The target was UPF0303 protein N865_04600, from Actinomycetota.

Target sequence: MSGRDVLDELVAQEERLVFDRFDEDTAWELGVALREAARSAGLPIAISIRRNRQRLFHAALPGSSADNEGWLARKSAVVDRYGQSSLRVGEQFRVDGKSFEADSRLDPAVFAAHGGAFPILLRGTGCIGTVAVSGLPQREDHRLVVETLEAFLAARA

Starting nanobody, numbered sequentially along the chain: QVQLVESGGGLVQAGGSLRLSCAASGRLADSLTIGWFRQAPGKEREIVGAIKWKDGSTYYADSVRGRVTISRDYAQNTVYLQMNSLKPEDTAVYYCAAILSFFEPSKITAKSALYWGQGTQVTVSS

The two are predicted to dock like this:
Amino acid sequence: MSGRDVLDELVAQEERLVFDRFDEDTAWELGVALREAARSAGLPIAISIRRNRQRLFHAALPGSSADNEGWLARKSAVVDRYGQSSLRVGEQFRVDGKSFEADSRLDPAVFAAHGGAFPILLRGTGCIGTVAVSGLPQREDHRLVVETLEAFLAARA
Amino acid sequence: QVQLVESGGGLVQAGGSLRLSCAASGRLADSLTIGWFRQAPGKEREIVGAIKWKDGSTYYADSVRGRVTISRDYAQNTVYLQMNSLKPEDTAVYYCAAILSFFEPSKITAKSALYWGQGTQVTVSS
Repeated sequence: MSGRDVLDELVAQEERLVFDRFDEDTAWELGVALREAARSAGLPIAISIRRNRQRLFHAALPGSSADNEGWLARKSAVVDRYGQSSLRVGEQFRVDGKSFEADSRLDPAVFAAHGGAFPILLRGTGCIGTVAVSGLPQREDHRLVVETLEAFLAARA
Repeated sequence: QVQLVESGGGLVQAGGSLRLSCAASGRLADSLTIGWFRQAPGKEREIVGAIKWKDGSTYYADSVRGRVTISRDYAQNTVYLQMNSLKPEDTAVYYCAAILSFFEPSKITAKSALYWGQGTQVTVSS
């Protein structure tokens, strides 16, 4: 599978995983869905949901640490900046033959273009926040978020 | 909210067959695996098998391998459990549950479920 094929799928995710409404109760319910899915398999992750950089949900499962908090913040910052998933941003640099760390001109202490943070997209508005996990390999962090969002949105349609 | 509703339970003689249905009230997400579980009196819920919603691939627990078939009708948002050669020890309440396909089917337990149906009773008489 080419890097362009991966990018096409990441773009498609953002076209379909869109909310019609998103409030504090939505954030709680989504966060609980992520936490319960992860807890059932003993995944050592931390979870953050933010809207306009306000924390609406946070949970840490056994095996996560303060290092994960830094990753949550840096991955979420990429979403806040680009309005795109942190995996998509990183993959775009790689497809272009670049690296985010060397070529973005952004401070790596603040930004990390690694999978695991996804934009909260509101129909008619765009990106209003982030849902992020940290604690697995980056593609697994991303997959967990995306699969949870897909199930969450379908159940509430 | 999407709901799962099981049907098709009832009383059947040992050696007989029964087909259970699990109907969703709306579209099931492609990221889901639908699991069939059962709970006999005084026992914990145990997995019977599972089917990935998107591609229809299946998994069966060893205790029922060769006697059950799980299938789905993608267009109707329905999953089926066909049970053959039924034994009295198959008597249980049967549940369907939605699980993220992120999790390997062989490692699914009752704790993996995002949400459950209400259950349908299967009673196998000798």

Nothing here was measured: the structures and all effects on binding are a structure prediction model's guesses, presumably sensible ones.

## Candidate 1: Ser31Tyr + Phe102Arg + Ser112Gln

In the starting nanobody, the first parent, Ser31 of CDR1 lay against target Glu147 and Glu150 and hydrogen-bonded to the Glu147 backbone. In CDR3, Phe102 rested on target Leu43, Glu140, Arg143 and Leu144, while Ser112 grazed target Ser40. Replacing all three was predicted to be severely damaging. The candidate could not be placed reliably on the target, and no single mutation could be blamed.

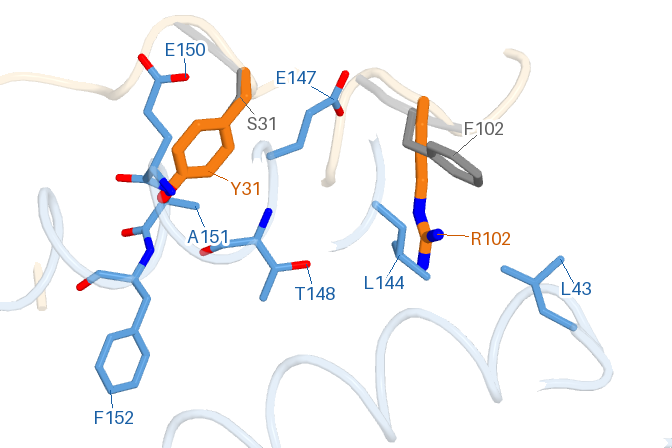
Phe102Arg and Ser31Tyr overlaid on the parent's pose, with old side chains in gray, new ones in orange and target residues, including Leu43, Leu144, Glu147 and Glu150, in blue. Throughout, dashed lines are the polar contacts of just the one model drawn; the description keeps to bonds found in a majority of the models.

## Candidate 2: Phe102Val

Valine replaced the binder phenylalanine that met target Leu43, Glu140, Arg143 and Leu144 and whose backbone hydrogen-bonded to target Glu147. The modelled interaction became much weaker, and no dependable binding mode remained. A short, branched side chain probably could not cover the surface offered by the leucines and the nonpolar stems of their charged neighbours.

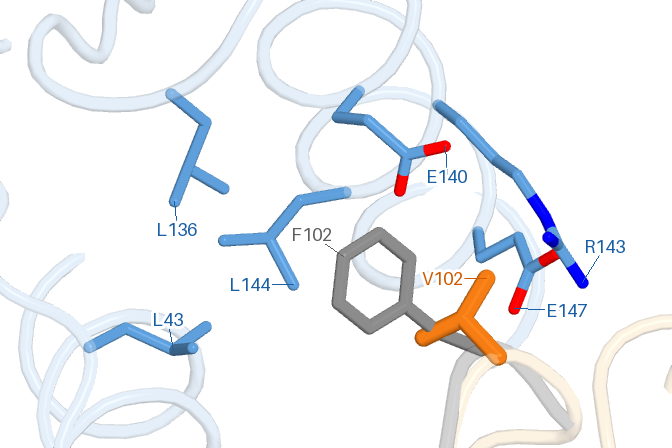
Phe102Val overlaid on the parent's pose beside target Leu43, Glu140, Arg143 and Leu144.

## Candidate 3: Leu100Tyr

Leu100 in CDR3 sat against target Glu147 and Thr148. Tyrosine here was predicted to diminish binding sharply. Its contacts were uncertain, but a rigid ring with a polar tip may have fitted poorly where leucine met the target helix.

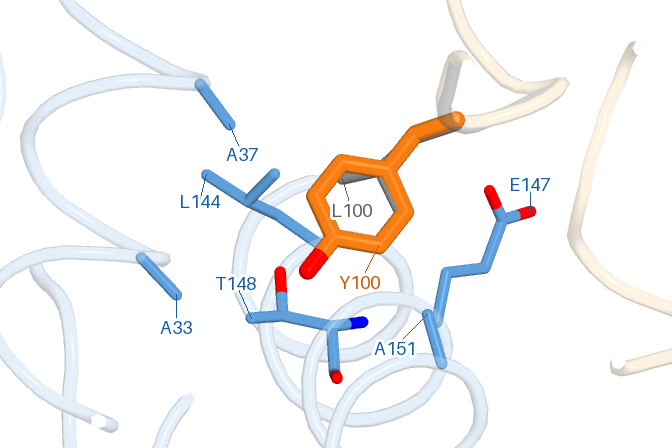
Leu100Tyr superimposed on the parent's pose near target Leu144, Glu147 and Thr148.

## Candidate 4: Leu114Met

Leu114 in CDR3 only brushed target Ala151. The change to methionine was predicted to boost binding, and this candidate became the parent. Met114 made fuller contact with the alanine, probably because its longer, flexible chain could reach the small methyl group while keeping the contact nonpolar.

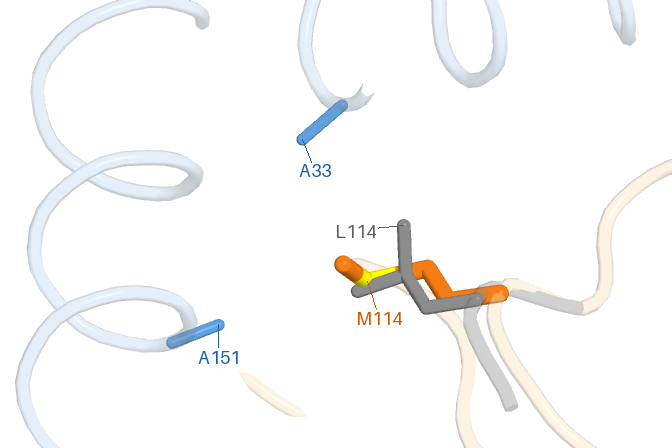
Leu114Met with target Ala33 and Ala151.

## Candidate 5: Leu32Gly + Phe102Leu + Phe103Ile

In the new parent, Leu32 of CDR1 touched target Ala151, Phe102 covered the target patch around Leu43 and Leu144, and Phe103 of CDR3 lay over target Ala37 and Ala41. Together the mutations greatly weakened the modelled interaction, leaving the nanobody's position unresolved. Each made a side chain smaller, so lost nonpolar contact was a plausible cause, although their effects could not be separated.

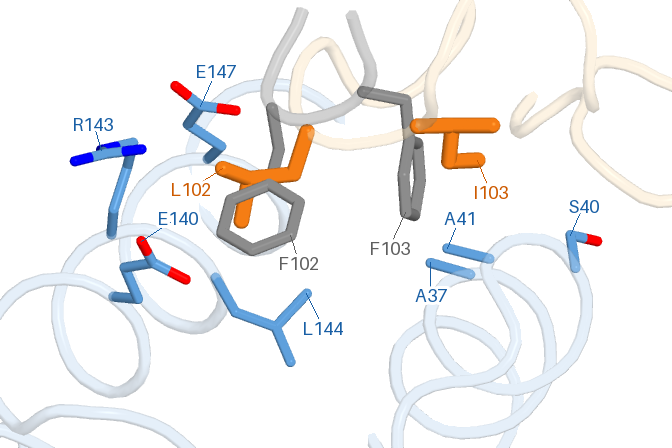
Phe102Leu and Phe103Ile near target Ala37, Ala41, Arg143 and Leu144.

## Candidate 6: Phe103Trp

Binder Phe103, which covered target Ala37 and Ala41, was enlarged to tryptophan. Predicted binding fell steeply, and no trustworthy complex emerged. Alanines one helical turn apart offer a low surface that a ring can approach closely, but aromatic character alone was apparently insufficient. The indole may have been too bulky.

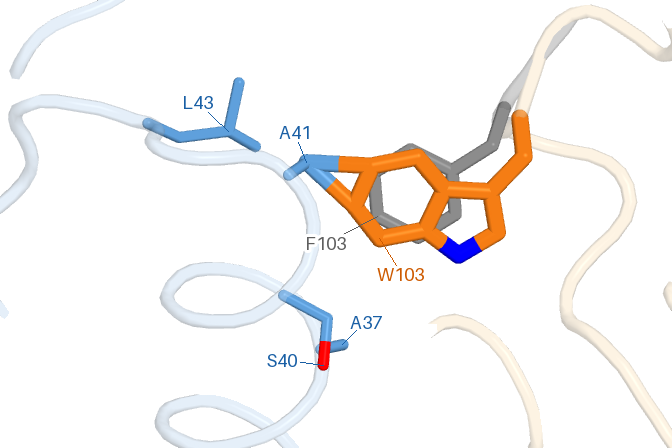
Phe103Trp with target Ala37, Ser40, Ala41 and Leu43.

## Candidate 7: Ala29Ser + Leu32Phe + Phe102Leu

Ala29 in CDR1 nestled against target Glu150 and Ala151. Binder Leu32 shared that alanine, and binder Phe102 occupied the target patch around Leu144. The combination was predicted to be highly damaging and gave no reliable contacts. Loss of the ring at 102 was a reasonable suspect, given candidate 2, but either CDR1 mutation could have contributed.

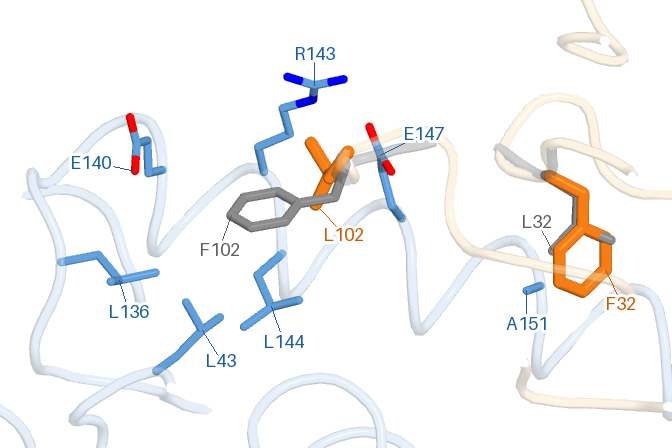
Phe102Leu and Leu32Phe overlaid on the parent's pose near target Leu43, Leu144 and Ala151.

## Candidate 8: Leu32Phe + Ser101His + Phe103Leu

Ser101 in CDR3 made backbone hydrogen bonds to target Arg143 and Glu147. Binder Leu32 touched target Ala151, and binder Phe103 met target Ala37 and Ala41. With all three replaced, the modelled interaction was far weaker and its geometry uncertain. Histidine might have disturbed the loop's backbone, or leucine might have covered the alanines less well, but neither was tested alone.

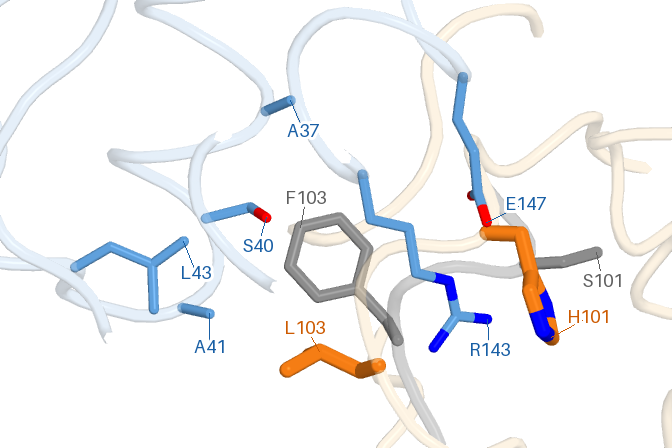
Phe103Leu and Ser101His superimposed on the parent's pose near target Ala37, Ala41, Arg143 and Glu147.

## Candidate 9: Asp30Asn

Asp30 in CDR1 held a negative charge close to that of target Glu150. Its neutral counterpart, asparagine, was predicted to diminish binding greatly. Asn30 made only glancing contact with the glutamate. Removing a repulsion would ordinarily be expected to help, and the contacts did not explain the loss.

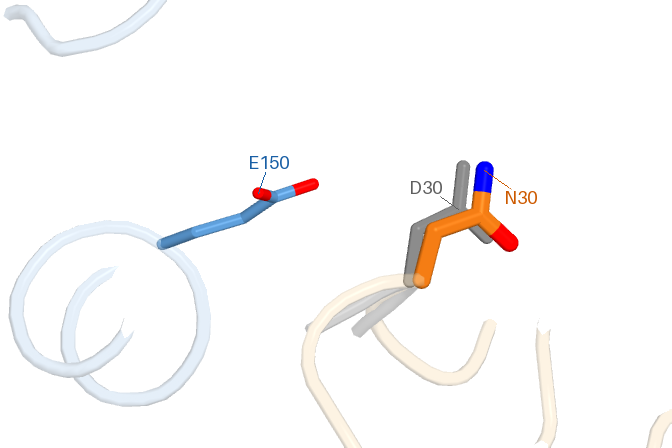
Asp30Asn beside target Glu150.

## Candidate 10: Ser101Arg + Phe103Asp + Ser112Lys

Charged residues entered CDR3, where Ser101 had made backbone hydrogen bonds to target Arg143 and Glu147, Phe103 had covered target Ala37 and Ala41, and Ser112 had skimmed target Ser40. A large loss of binding was predicted, with no well-defined complex. Aspartate is costly to strip of water against methyl groups, which may have mattered, though the arginine and lysine could also have been responsible.

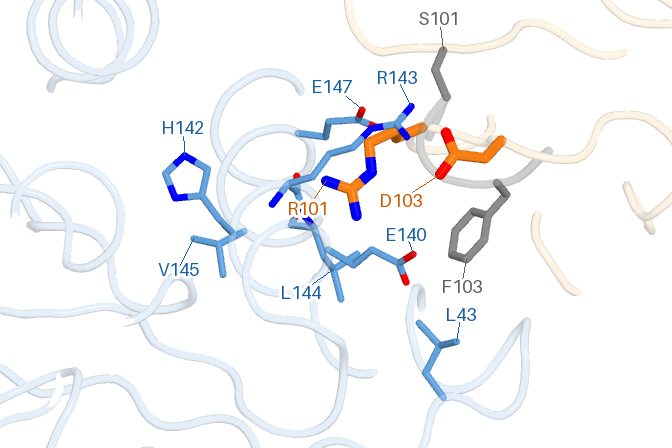
Phe103Asp and Ser101Arg overlaid on the parent's pose near target Leu43, Glu140, Arg143 and Glu147.

## Candidate 11: Phe102Ile

Isoleucine took the place of the binder ring that lay on target Leu43, Glu140, Arg143 and Leu144. The modelled interaction weakened drastically, and the new contacts could not be established. As with valine, hydrophobicity seemed insufficient without the reach and flat face of phenylalanine.

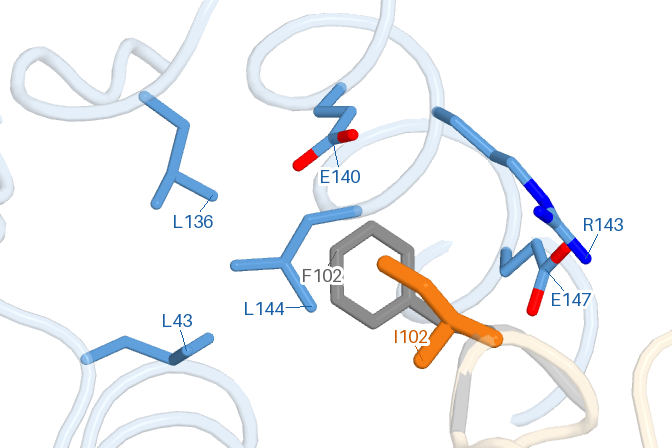
Phe102Ile superimposed on the parent's pose beside target Leu43, Glu140, Arg143 and Leu144.

## Candidate 12: Ala29Leu + Asp30Phe + Phe102His

Binder Ala29 touched target Glu150 and Ala151, binder Asp30 lay near the same glutamate, and binder Phe102 covered the target patch around Leu144. These mutations were predicted to be very damaging together, and the nanobody found no convincing placement. Histidine's smaller, more polar ring may have suited the leucines poorly, while added bulk in CDR1 offered another explanation.

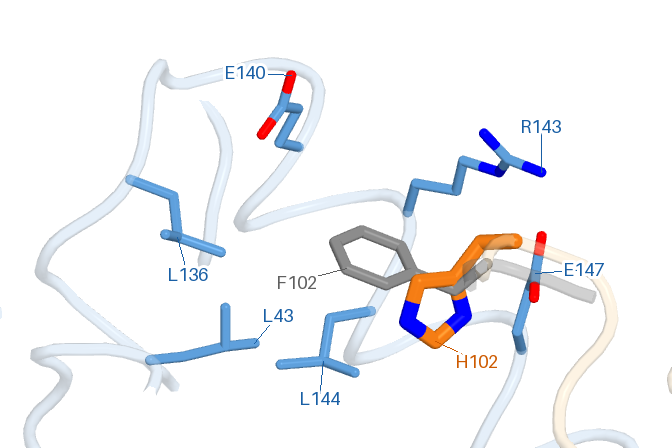
Phe102His overlaid on the parent's pose near target Leu43, Arg143, Leu144 and Glu147.

## Candidate 13: Leu100Val

Binder Leu100, in contact with target Glu147 and Thr148, was shortened to valine. Expected binding dropped sharply, leaving the arrangement of the complex in doubt. Since the larger tyrosine had also fared badly, this position probably depended on the particular length and shape of leucine.

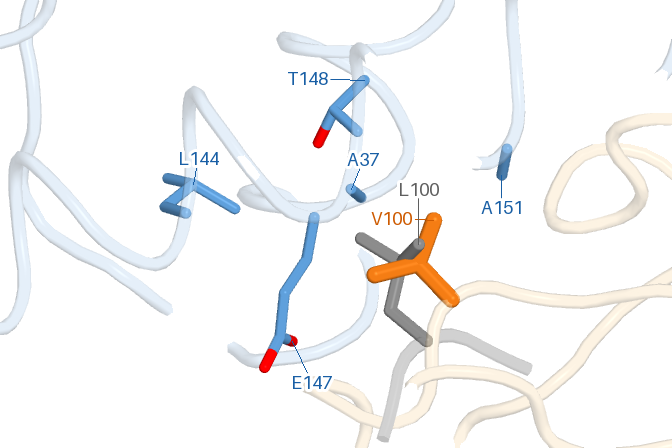
Leu100Val among target Ala37, Leu144, Glu147, Thr148 and Ala151.

## Candidate 14: Ala29Val + Leu100Ala + Ser112Arg

In the parent, Ala29 met target Glu150 and Ala151, Leu100 met target Glu147 and Thr148, and Ser112 just reached target Ser40. The triple mutation made the modelled interaction much weaker, with no contacts that could be trusted. Trimming Leu100 probably sacrificed packing, as valine had suggested, but its share of the loss was unknown.

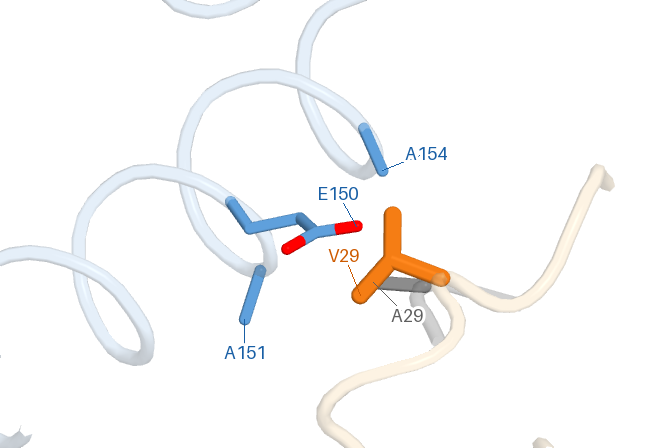
Ala29Val superimposed on the parent's pose beside target Glu150, Ala151 and Ala154.

## Candidate 15: Asp30Arg

This mutation reversed the charge of binder Asp30, next to target Glu150. It was predicted to diminish binding severely. A salt bridge was conceivable, but the complex was too uncertain to show one. Together with Asp30Asn, the result suggested that simple charge matching was a poor guide at this position.

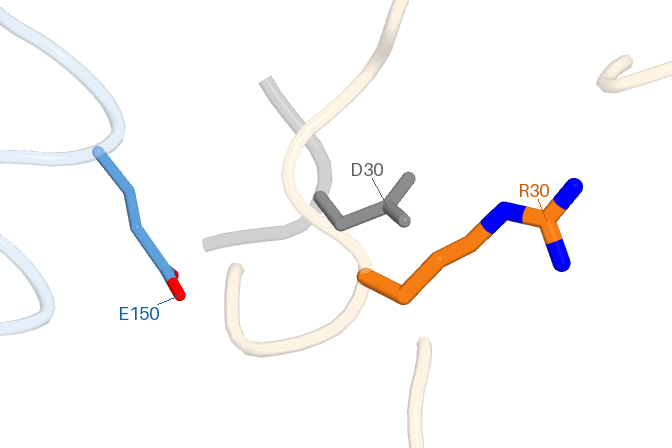
Asp30Arg beside target Glu150.

## Candidate 16: Ala29Val

Binder Ala29, tucked against target Glu150 and Ala151, was now mutated alone. Valine was predicted to be strongly damaging, so the parent still carried only Leu114Met. No clear binding mode was found. CDR1 probably approached the target helix too closely here to accommodate a branched side chain.

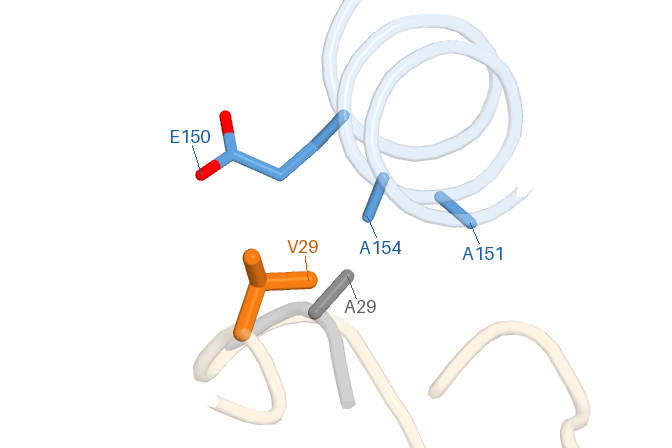
Ala29Val with target Glu150, Ala151 and Ala154.

## Candidate 17: Asp30Asn + Lys111Glu + Ser112Asn

Binder Asp30 lay near the like charge of target Glu150, while Lys111 and Ser112 in CDR3 scarcely reached target Ser40. The combination was predicted to be highly advantageous, and all three mutations joined Leu114Met in a new parent.

Binder Glu111 now rested against target Ser40, and binder Asn112 hydrogen-bonded to both the backbone and the side chain of that serine. Binder Asn30 only grazed target Glu150. An asparagine amide reaches farther than a serine hydroxyl and can both donate and accept hydrogen bonds. Because Asp30Asn alone had been unfavorable, the gain probably arose around target Ser40, although the roles of the CDR3 mutations, and any cooperation with Asn30, were not separated.

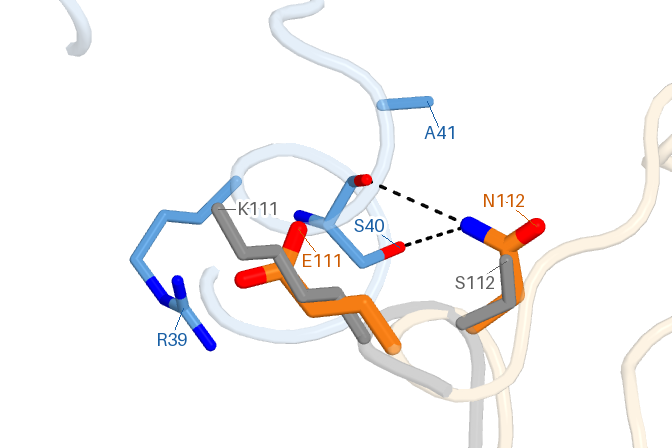
Ser112Asn and Lys111Glu with target Arg39, Ser40 and Ala41.

## Candidate 18: Leu32Phe

Leu32 in CDR1 lay against target Ala151. With phenylalanine the modelled interaction got weaker, and the parent was retained. Phe32 still touched the same alanine, so the contacts gave no clear explanation; the larger ring may have fitted less comfortably.

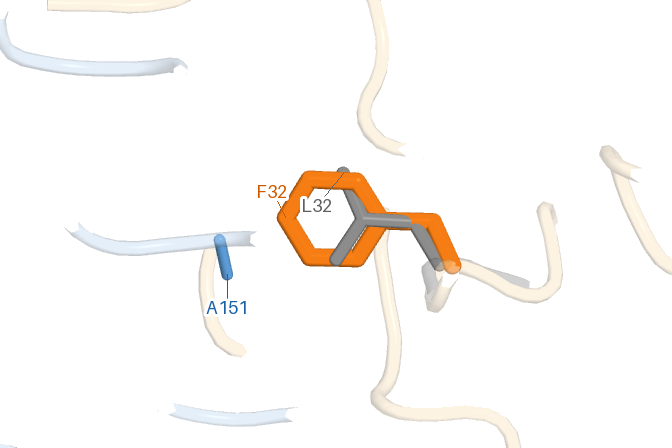
Leu32Phe beside target Ala151.

## The design and its target

Candidate 17 was the best overall, carrying Asp30Asn + Lys111Glu + Ser112Asn + Leu114Met. Its interface was modelled with confidence, and its predicted binding was far stronger than that of the starting nanobody.

Final sequence: QVQLVESGGGLVQAGGSLRLSCAASGRLANSLTIGWFRQAPGKEREIVGAIKWKDGSTYYADSVRGRVTISRDYAQNTVYLQMNSLKPEDTAVYYCAAILSFFEPSKITAENAMYWGQGTQVTVSS

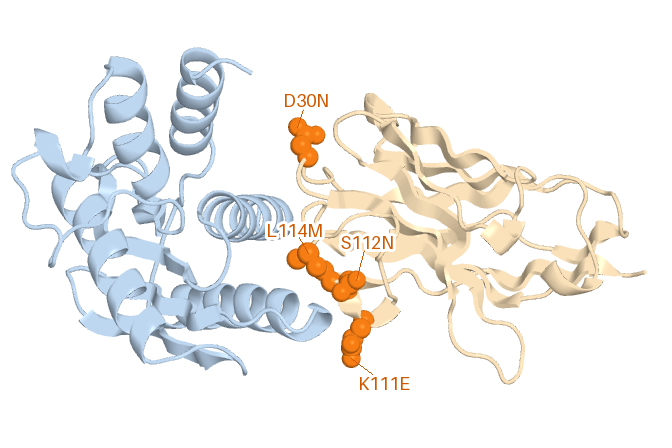
The whole final complex, with the target in pale blue, the binder in pale orange and side chains that differ from the start as orange spheres.

The predictions favored a binder with closely fitted nonpolar side chains against this largely helical site. CDR3 supplied the core: leucine at 100 against target Glu147 and Thr148, phenylalanine at 102 on the target patch around Leu43 and Leu144, and phenylalanine at 103 over target Ala37 and Ala41. Backbone hydrogen bonds tied this stretch, including binder Ser101, to target Arg143 and Glu147. In CDR1, the preferred design kept a small alanine at 29 and leucine at 32 against target Ala151, with binder Ser31 hydrogen-bonded to the backbone of target Glu147.

Predicted gains came where faint contacts became closer ones. The model favored a flexible methionine at binder position 114 against target Ala151, and polar Glu111 and Asn112, introduced together with Asn30, against target Ser40. It disfavored resizing binder Leu100, replacing Phe102, enlarging Phe103, Ala29 or Leu32, and neutralizing or reversing the charge of Asp30 on its own.